The target was a CBS domain-containing protein from Actinomycetota.

Target sequence: MNVKEVMTKDLITLEPDASILDAAQLMKKFNVGTILITQNDKLTGILTDRDIVLRLIAENIDCQDAKLKDFMSQSPVSVSSNEDIQFVADMMAEHQIKRLPIIENNKLVGIVTLGDLSMVAPEQAQEVLEQCSKPLRKDIAA

Starting minibinder sequence: MSELEEILRKKGVAVHLKERDGIYRVMLTFVPPEKPIPWEEYLKRLDEIEKIKDRNGSWQEFEDEEEAEEYAEELKEEAEEVLEKLENQ

Folding the sequences together gives this model.
Amino acid sequence: MNVKEVMTKDLITLEPDASILDAAQLMKKFNVGTILITQNDKLTGILTDRDIVLRLIAENIDCQDAKLKDFMSQSPVSVSSNEDIQFVADMMAEHQIKRLPIIENNKLVGIVTLGDLSMVAPEQAQEVLEQCSKPLRKDIAA
Amino acid sequence: MSELEEILRKKGVAVHLKERDGIYRVMLTFVPPEKPIPWEEYLKRLDEIEKIKDRNGSWQEFEDEEEAEEYAEELKEEAEEVLEKLENQ
Repeated sequence: MNVKEVMTKDLITLEPDASILDAAQLMKKFNVGTILITQNDKLTGILTDRDIVLRLIAENIDCQDAKLKDFMSQSPVSVSSNEDIQFVADMMAEHQIKRLPIIENNKLVGIVTLGDLSMVAPEQAQEVLEQCSKPLRKDIAA
Repeated sequence: MSELEEILRKKGVAVHLKERDGIYRVMLTFVPPEKPIPWEEYLKRLDEIEKIKDRNGSWQEFEDEEEAEEYAEELKEEAEEVLEKLENQ
């Protein structure tokens, strides 16, 4: 089964020069915890509501003046739109992530969520969930 | 993990070698860097990695583990060489 058949195409994105406040407002408006950051449709970063709490609120940084490019997570893991679902699940489990951006022709075209995966590959989704419930692996960093 | 693998991960890039049913797949992906990269340098790295992926394809498959390992090492060397040239300009 190809990832294009499973992926979510309704993306909520912002550009790198947008503010953290802009991201928070979109999170509220669409009831989402993650914003993808793109420049000319190319994926440059990812920002979560947890990132806003930890990197800005906890550091007493004003979200109005803070730009996404300065606080987002760079170089997010992504895979090609030509991949099959088993490989997508393997990458999600290995990197302990519940959302995997999908790239086609160097442009962001979708995401696969754990929910998307569970609808078509419940056993693989269960494995991803189990790995995401473990602490981040230290030996990858060492 | 080799020292070359660690260098690449610090720069936001990893080479994966995965086995399934006797088939070995090798590919290069973005991964989070160890620490934030200055914006202008980050954009250059993204561009250069895209070129490597265009030259090498999305992935390569092998039935022989030693061939896969050799290809993975060559891909790591290519990536490191390209990124090092950026740093030395």

All structures, and all gains or losses in binding, were computed predictions that no experiment checked.

## Candidate 1

Isoleucine in place of the binder's Phe30 ranked far lower than the starting design. On the second strand, the phenylalanine had rested against the target's Ser75. With isoleucine, no reliable complex could be modelled, which suggested that a branched aliphatic side chain was a poor stand-in for the flat ring. The starting design remained the running best.

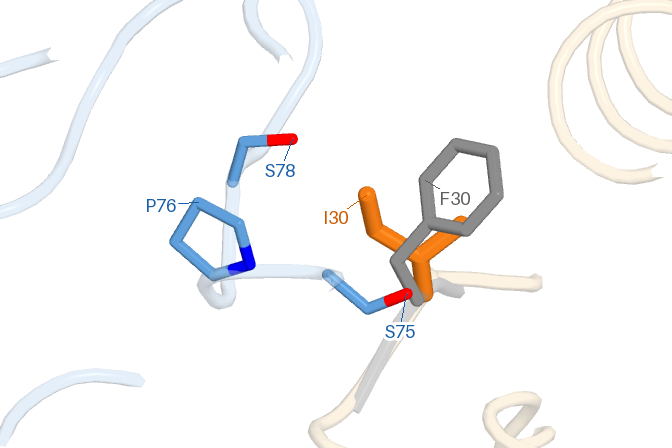
Isoleucine (orange) in place of Phe30 (gray), with the target's Ser75, Pro76 and Ser78 in blue. Throughout, dashed lines are the polar contacts of just the one model drawn; the text counts only contacts that most of the models share.

## Candidate 2

Proline in place of Arg25, also on the second strand, was predicted to be harmless, ranking about level with the running best. The arginine's salt bridge to target Glu83 and its packing on target Phe87 both disappeared. The binder's His16 now met that phenylalanine, perhaps compensating in part. The substitution was not kept.

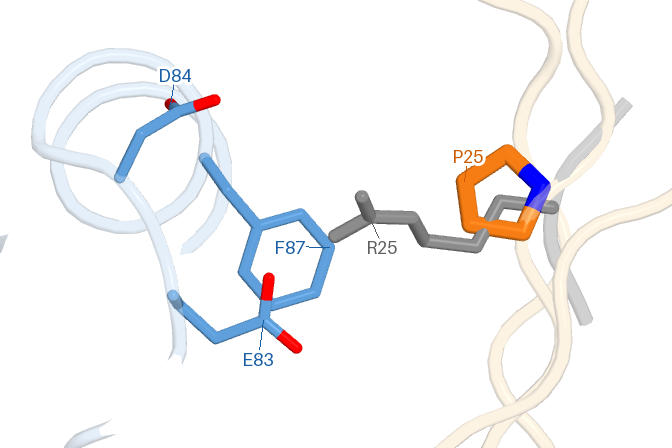
Proline in place of Arg25, with target Glu83, Asp84 and Phe87.

## Candidate 3

Four substitutions came together: tyrosine in place of Arg20, glutamate in place of Pro32, arginine in place of Pro36 and phenylalanine in place of Glu50. The candidate ranked higher and became the running best.

In the binder's loop, Pro36 had only grazed target Gln74. Arg36 hydrogen-bonded to the target backbone from Lys69 through Met72 and lay against Phe71, despite the like charge of target Arg55 nearby. Glu32 made only glancing contacts. On the first strand, Tyr20 kept the contact with target Gln86, added packing on Phe87 and hydrogen-bonded to Asp90. On the second helix, Phe50 stayed against target Asn106 but gave up a salt bridge to Lys42. The new backbone bonds were a plausible source of the gain, although no substitution was tested alone.

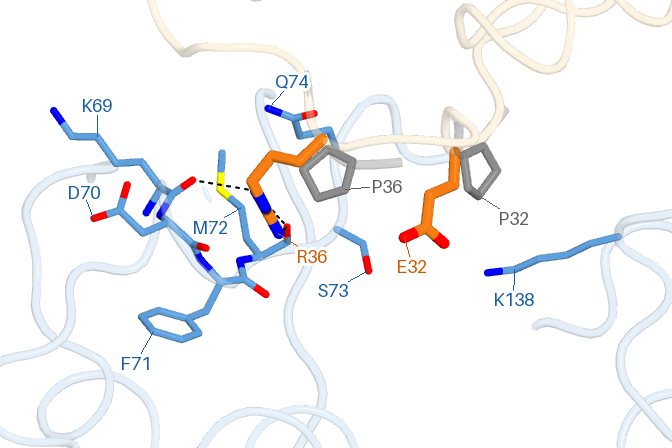
Arginine in place of Pro36 and glutamate in place of Pro32, with target Lys69 through Gln74 and Lys138.

## Candidate 4

With histidine in place of Arg9, phenylalanine in place of Arg25, and glutamine in place of both Leu43 and Phe50, the binder was far inferior by the score. It could not be placed on the target with confidence. Previously Arg25 had paired with target Glu83 and Phe50 had touched target Asn106, while the binder's Arg9 and Leu43 were peripheral. These contacts did not single out a cause.

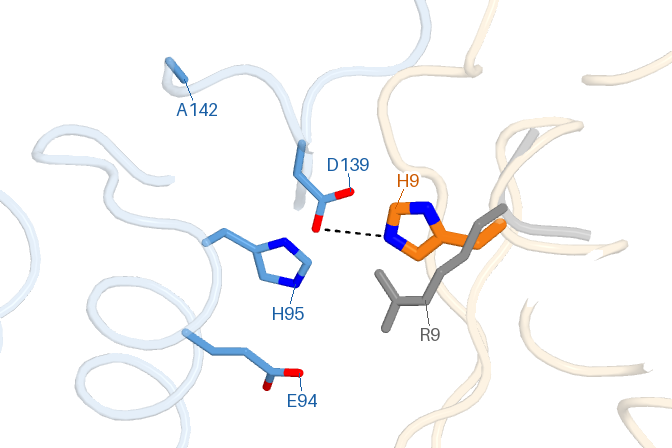
Histidine in place of Arg9, with target Glu94, His95, Asp139 and Ala142.

## Candidate 5

Asparagine in place of Arg9, glutamate in place of Arg25, valine in place of Arg36 and serine in place of Asp47 were together predicted to be very harmful. No dependable binding arrangement emerged. Valine's side chain could not donate the hydrogen bonds of Arg36, Glu25 would have faced the like charge of target Glu83, and Ser47 could not keep a salt bridge to target Lys42. Any of these might have contributed.

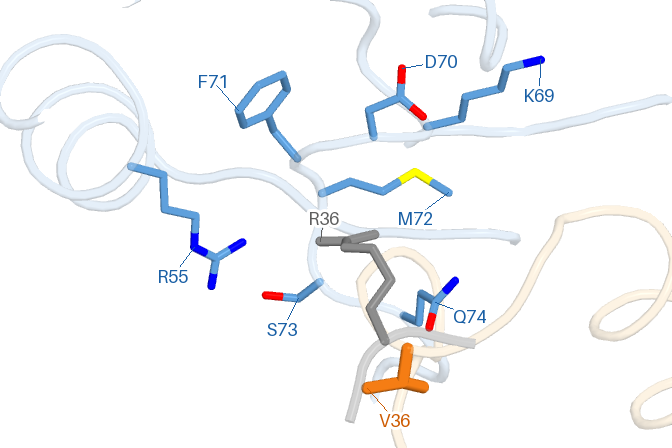
Valine in place of Arg36, overlaid on the earlier pose, with target Arg55 and Lys69 through Gln74.

## Candidate 6

This candidate carried methionine in place of Arg9, tryptophan in place of Tyr20, histidine in place of Val31 and proline in place of Lys35. It ranked far lower, and its position on the target was uncertain. Tyr20 had hydrogen-bonded to target Asp90, and Val31 had joined backbones with target Ser75 while touching Val77. A bulkier ring without a hydroxyl, or a reshaped loop, may have disturbed that fit.

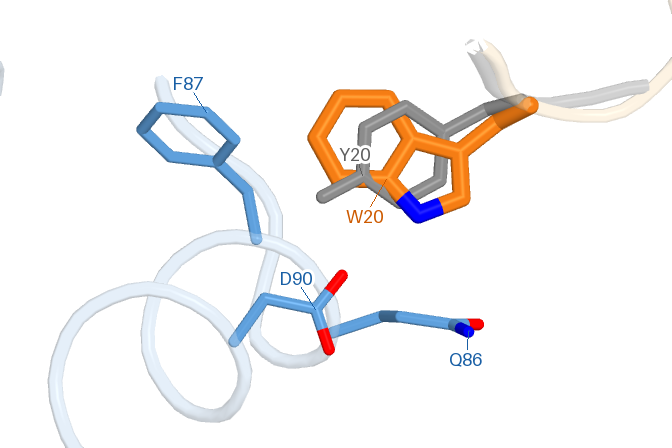
Tryptophan in place of Tyr20, overlaid on the earlier pose, with target Gln86, Phe87 and Asp90.

## Candidate 7

Lysine in place of Arg9, glutamine in place of Arg25, glutamate in place of Val31 and aspartate in place of Arg36 gave a design far inferior by the score. No convincing complex was found. Arginine's guanidinium group was well suited to backbone carbonyls such as those around target Asp70, whereas a short, negative aspartate would probably have been repelled. Neutral Gln25 also could not form the salt bridge with target Glu83.

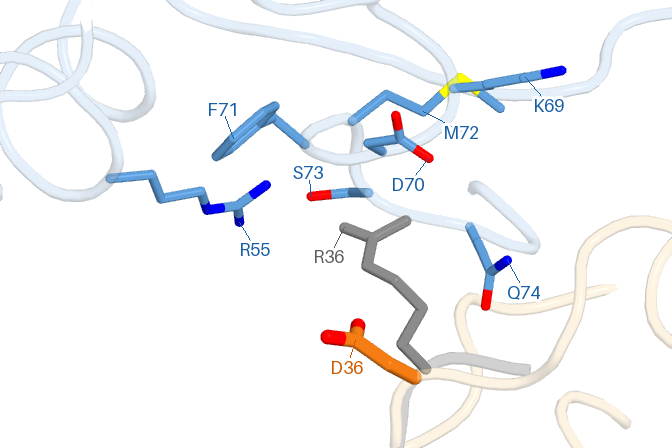
Aspartate in place of Arg36, overlaid on the earlier pose, with target Arg55 and Lys69 through Gln74.

## Candidate 8

The binder's strands received tyrosine in place of His16, arginine in place of Tyr20 and isoleucine in place of Met27. The set was predicted to be helpful, and this design succeeded candidate 3 as the running best.

Tyr16 leaned on target Glu94, where histidine had touched Met91 and His95. The restored Arg20 formed a salt bridge with target Asp90, and the binder's Arg25 switched to the same partner. Ile27 kept methionine's contact with target Phe87 and also reached Met91. Further along, Phe30 gained packing on target Pro76, and Glu32 bonded to the backbone of target Gln74. Better charge pairing and fuller hydrophobic cover were likely explanations, but their shares could not be separated.

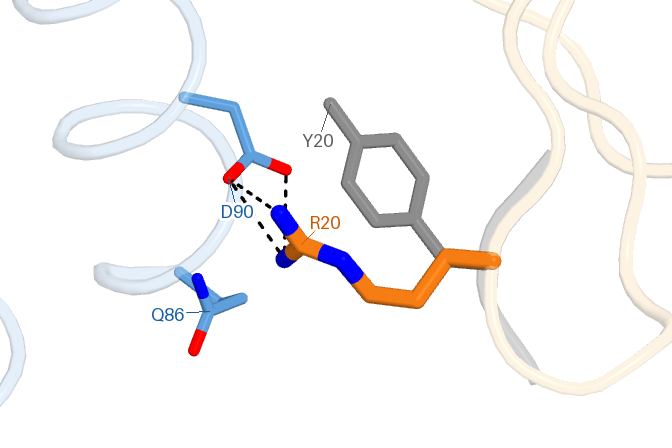
Arginine in place of Tyr20, with the old binder overlaid on the new pose beside target Gln86 and Asp90.

## Candidate 9

Lysine in place of Arg36 ranked far lower than the running best. Arginine had hydrogen-bonded to the target backbone at Lys69, Asp70 and Met72 and packed against Asp70, Phe71 and Gln74. Lysine retained only the bond to Lys69 and the packing on Asp70. Because this lone substitution preserved the charge, it suggested that the site depended on arginine's broad, flat group, able to donate hydrogen bonds in several directions at once.

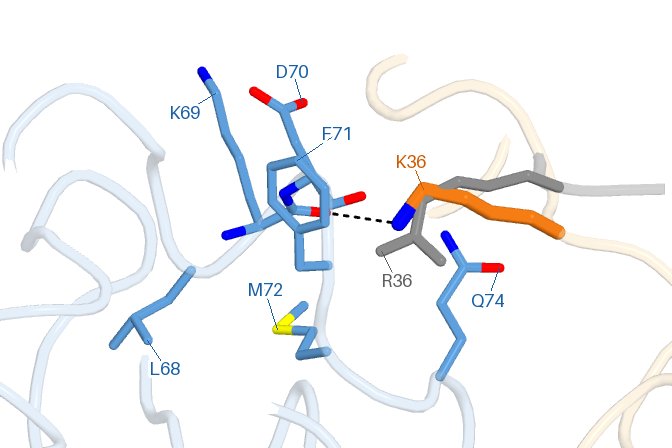
Lysine in place of Arg36, with target Leu68 through Met72 and Gln74.

## Candidate 10

Leucine in place of Lys18, tyrosine in place of Arg20 and glutamate in place of Phe50 were predicted to be strongly harmful as a group. The first strand lost its salt bridges to target Glu94 and Asp90, and Glu50 scarcely reached target Asn106. A new salt bridge from Glu32 to target Arg55 evidently did not compensate. Removing positive charge opposite an acidic helix may have mattered, although Tyr20 had earlier been part of an improvement.

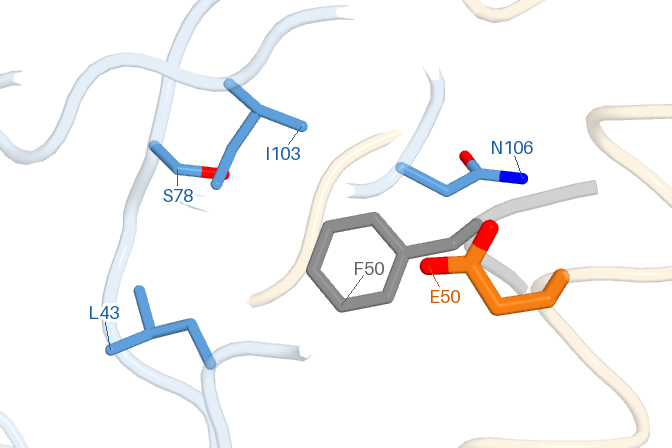
Glutamate in place of Phe50, with target Leu43, Ser78, Ile103 and Asn106.

## Candidate 11

With valine in place of Ile37 in its loop, the binder was far inferior by the score. The backbone hydrogen bond to target Gln74 survived, so the local contact did not explain the result. Contacts shifted elsewhere, with Ile27 leaving target Met91 and Phe30 leaving target Pro76. The extra carbon of isoleucine may have helped to hold the binder's shape.

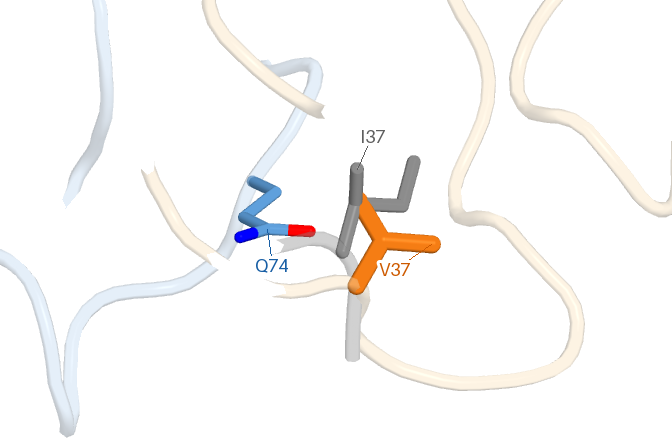
Valine in place of the binder's Ile37, with target Gln74.

## Candidate 12

Combining valine in place of Thr29, aspartate in place of Arg36 and serine in place of Asp47 produced a candidate that ranked far lower. It had no trustworthy placement. Thr29 had touched target His95, Asp47 had paired with target Lys42, and Arg36 had held the target backbone. Given candidate 9, losing the arginine might have been enough.

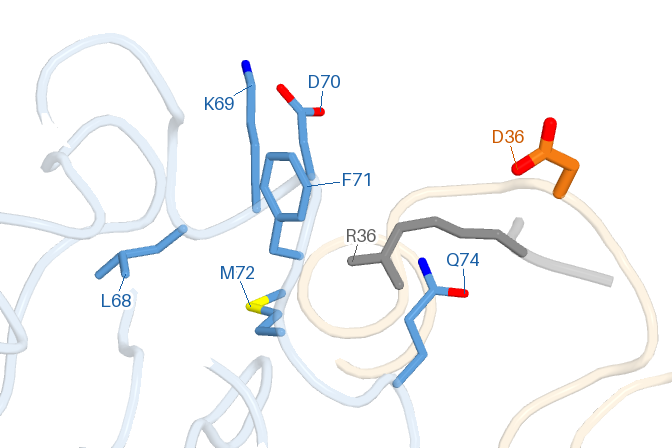
Aspartate in place of Arg36, overlaid on the earlier pose, with target Leu68 through Met72 and Gln74.

## Candidate 13

Valine in place of Tyr16, methionine in place of Val31 and aspartate in place of Arg36 were predicted to be severely harmful. Again the model settled on no clear complex. Val31 had made little contact, so the likelier costs were the loss of Arg36 and of the ring that had lain against target Glu94.

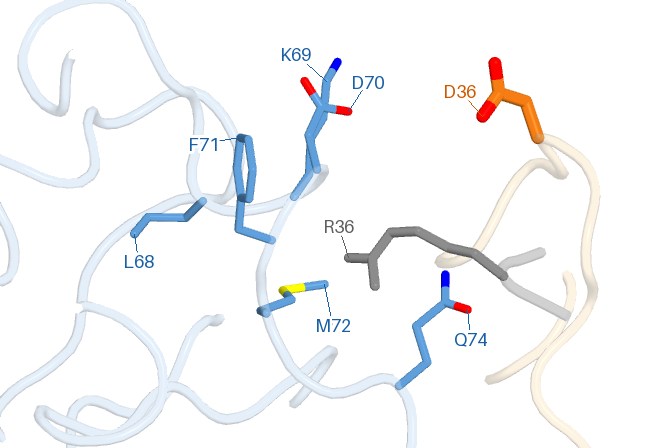
Aspartate in place of Arg36, superposed on the earlier pose beside target Leu68 through Met72 and Gln74.

## Candidate 14

Asparagine in place of Gln60 was superior by the score and was carried into the new running best. Neither side chain made a lasting target contact from this loop, so the effect was presumably indirect. The neighbouring Trp59 released target Glu83, and the binder's Arg25 returned to that glutamate from target Asp90. Tyr16 also gained a hydrogen bond to target His95.

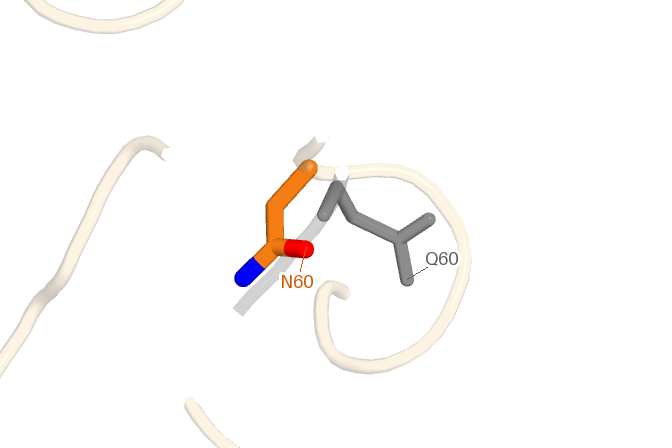
Asparagine in place of Gln60, with no target residue near enough to be drawn.

## Candidate 15

The substitutions were phenylalanine in place of Arg20, serine in place of Thr29, tryptophan in place of Val31 and glutamine in place of Leu43. Together they ranked far lower. Trp31 found packing on target Val77 and His95, Gln43 hydrogen-bonded to target Gln39, and position 29 stayed marginal. However, the binder shifted, Phe20 offered nothing to replace the salt bridge to target Asp90, and the second strand lost contacts with target Phe87 and Met91. The new contacts apparently did not repay those losses.

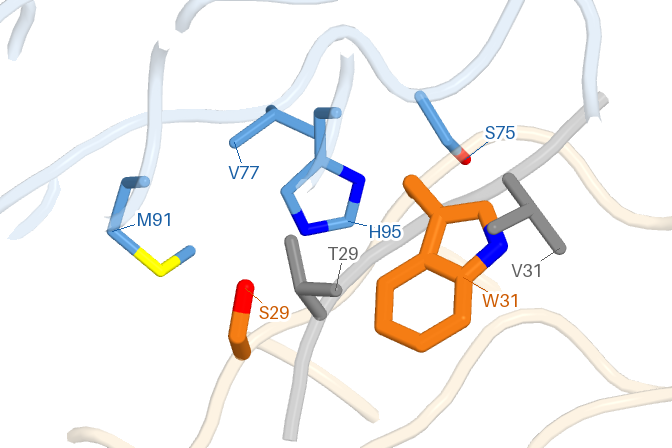
Tryptophan in place of Val31 and serine in place of Thr29, with target Ser75, Val77, Met91 and His95.

## Candidate 16

Alanine in place of Val31, glutamine in place of Arg36 and aspartate in place of Ile37 left the binder far inferior by the score. No credible docking remained. The binder's Arg36 had bonded to the target backbone and its Ile37 to target Gln74. Neither had tolerated even a conservative substitution, so both changes were reasonable suspects.

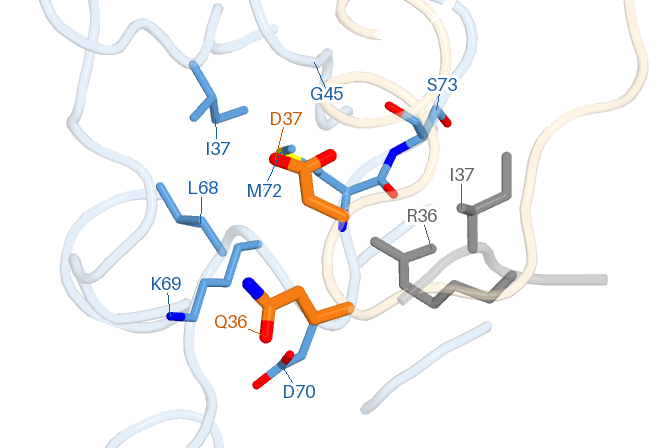
Glutamine in place of Arg36 and aspartate in place of the binder's Ile37, overlaid on the earlier pose, with target Leu68, Lys69, Asp70, Met72 and Ser73.

## What the predictions favored

Candidate 14 was the overall best and ranked far higher than the start, from which it differed by Tyr16, Ile27, Glu32, Arg36, Phe50 and Asn60.

Final sequence: MSELEEILRKKGVAVYLKERDGIYRVILTFVEPEKRIPWEEYLKRLDEIFKIKDRNGSWNEFEDEEEAEEYAEELKEEAEEVLEKLENQ

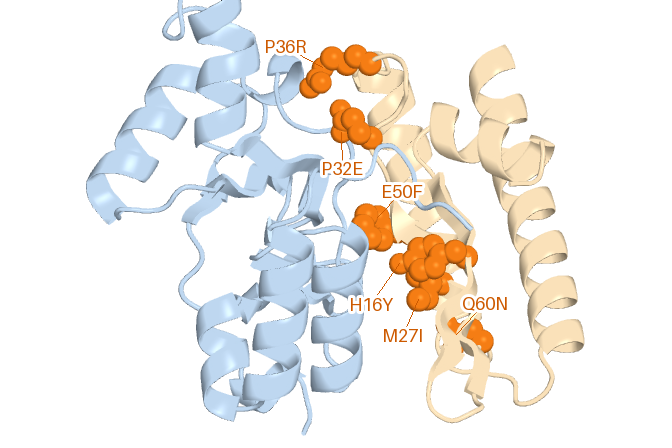
The whole final complex, with the target in pale blue, the binder in pale orange and the side chains that differ from the start as orange spheres.

The predictions favored a binder that gripped the target from Lys69 to Pro76. Binder position 36 called for arginine to bond with the backbone there, position 30 for phenylalanine against target Ser75 and Pro76, and position 37 for isoleucine over valine. Glu32 added hydrogen bonds to target Gln74 and Ser75. The binder's large Trp39, Tyr42 and Leu46 packed around target Thr44, though they were never varied.

Opposite the target's surface from Glu83 to His95, the favored strands combined positive and hydrophobic side chains: Arg20 for target Asp90, Ile27 for target Phe87 and Met91, and Tyr16 for target Glu94 and His95. These preferences rested on combined substitutions. Arg25 paired with target Glu83 but had been dispensable in the starting design.

The clearest things to avoid were isoleucine at binder position 30, lysine at 36 and valine at 37, each predicted to be very harmful alone. Less certainly, the predictions also disfavored acidic side chains at 36 and 37 and the removal of positive charge facing the target's acidic helix.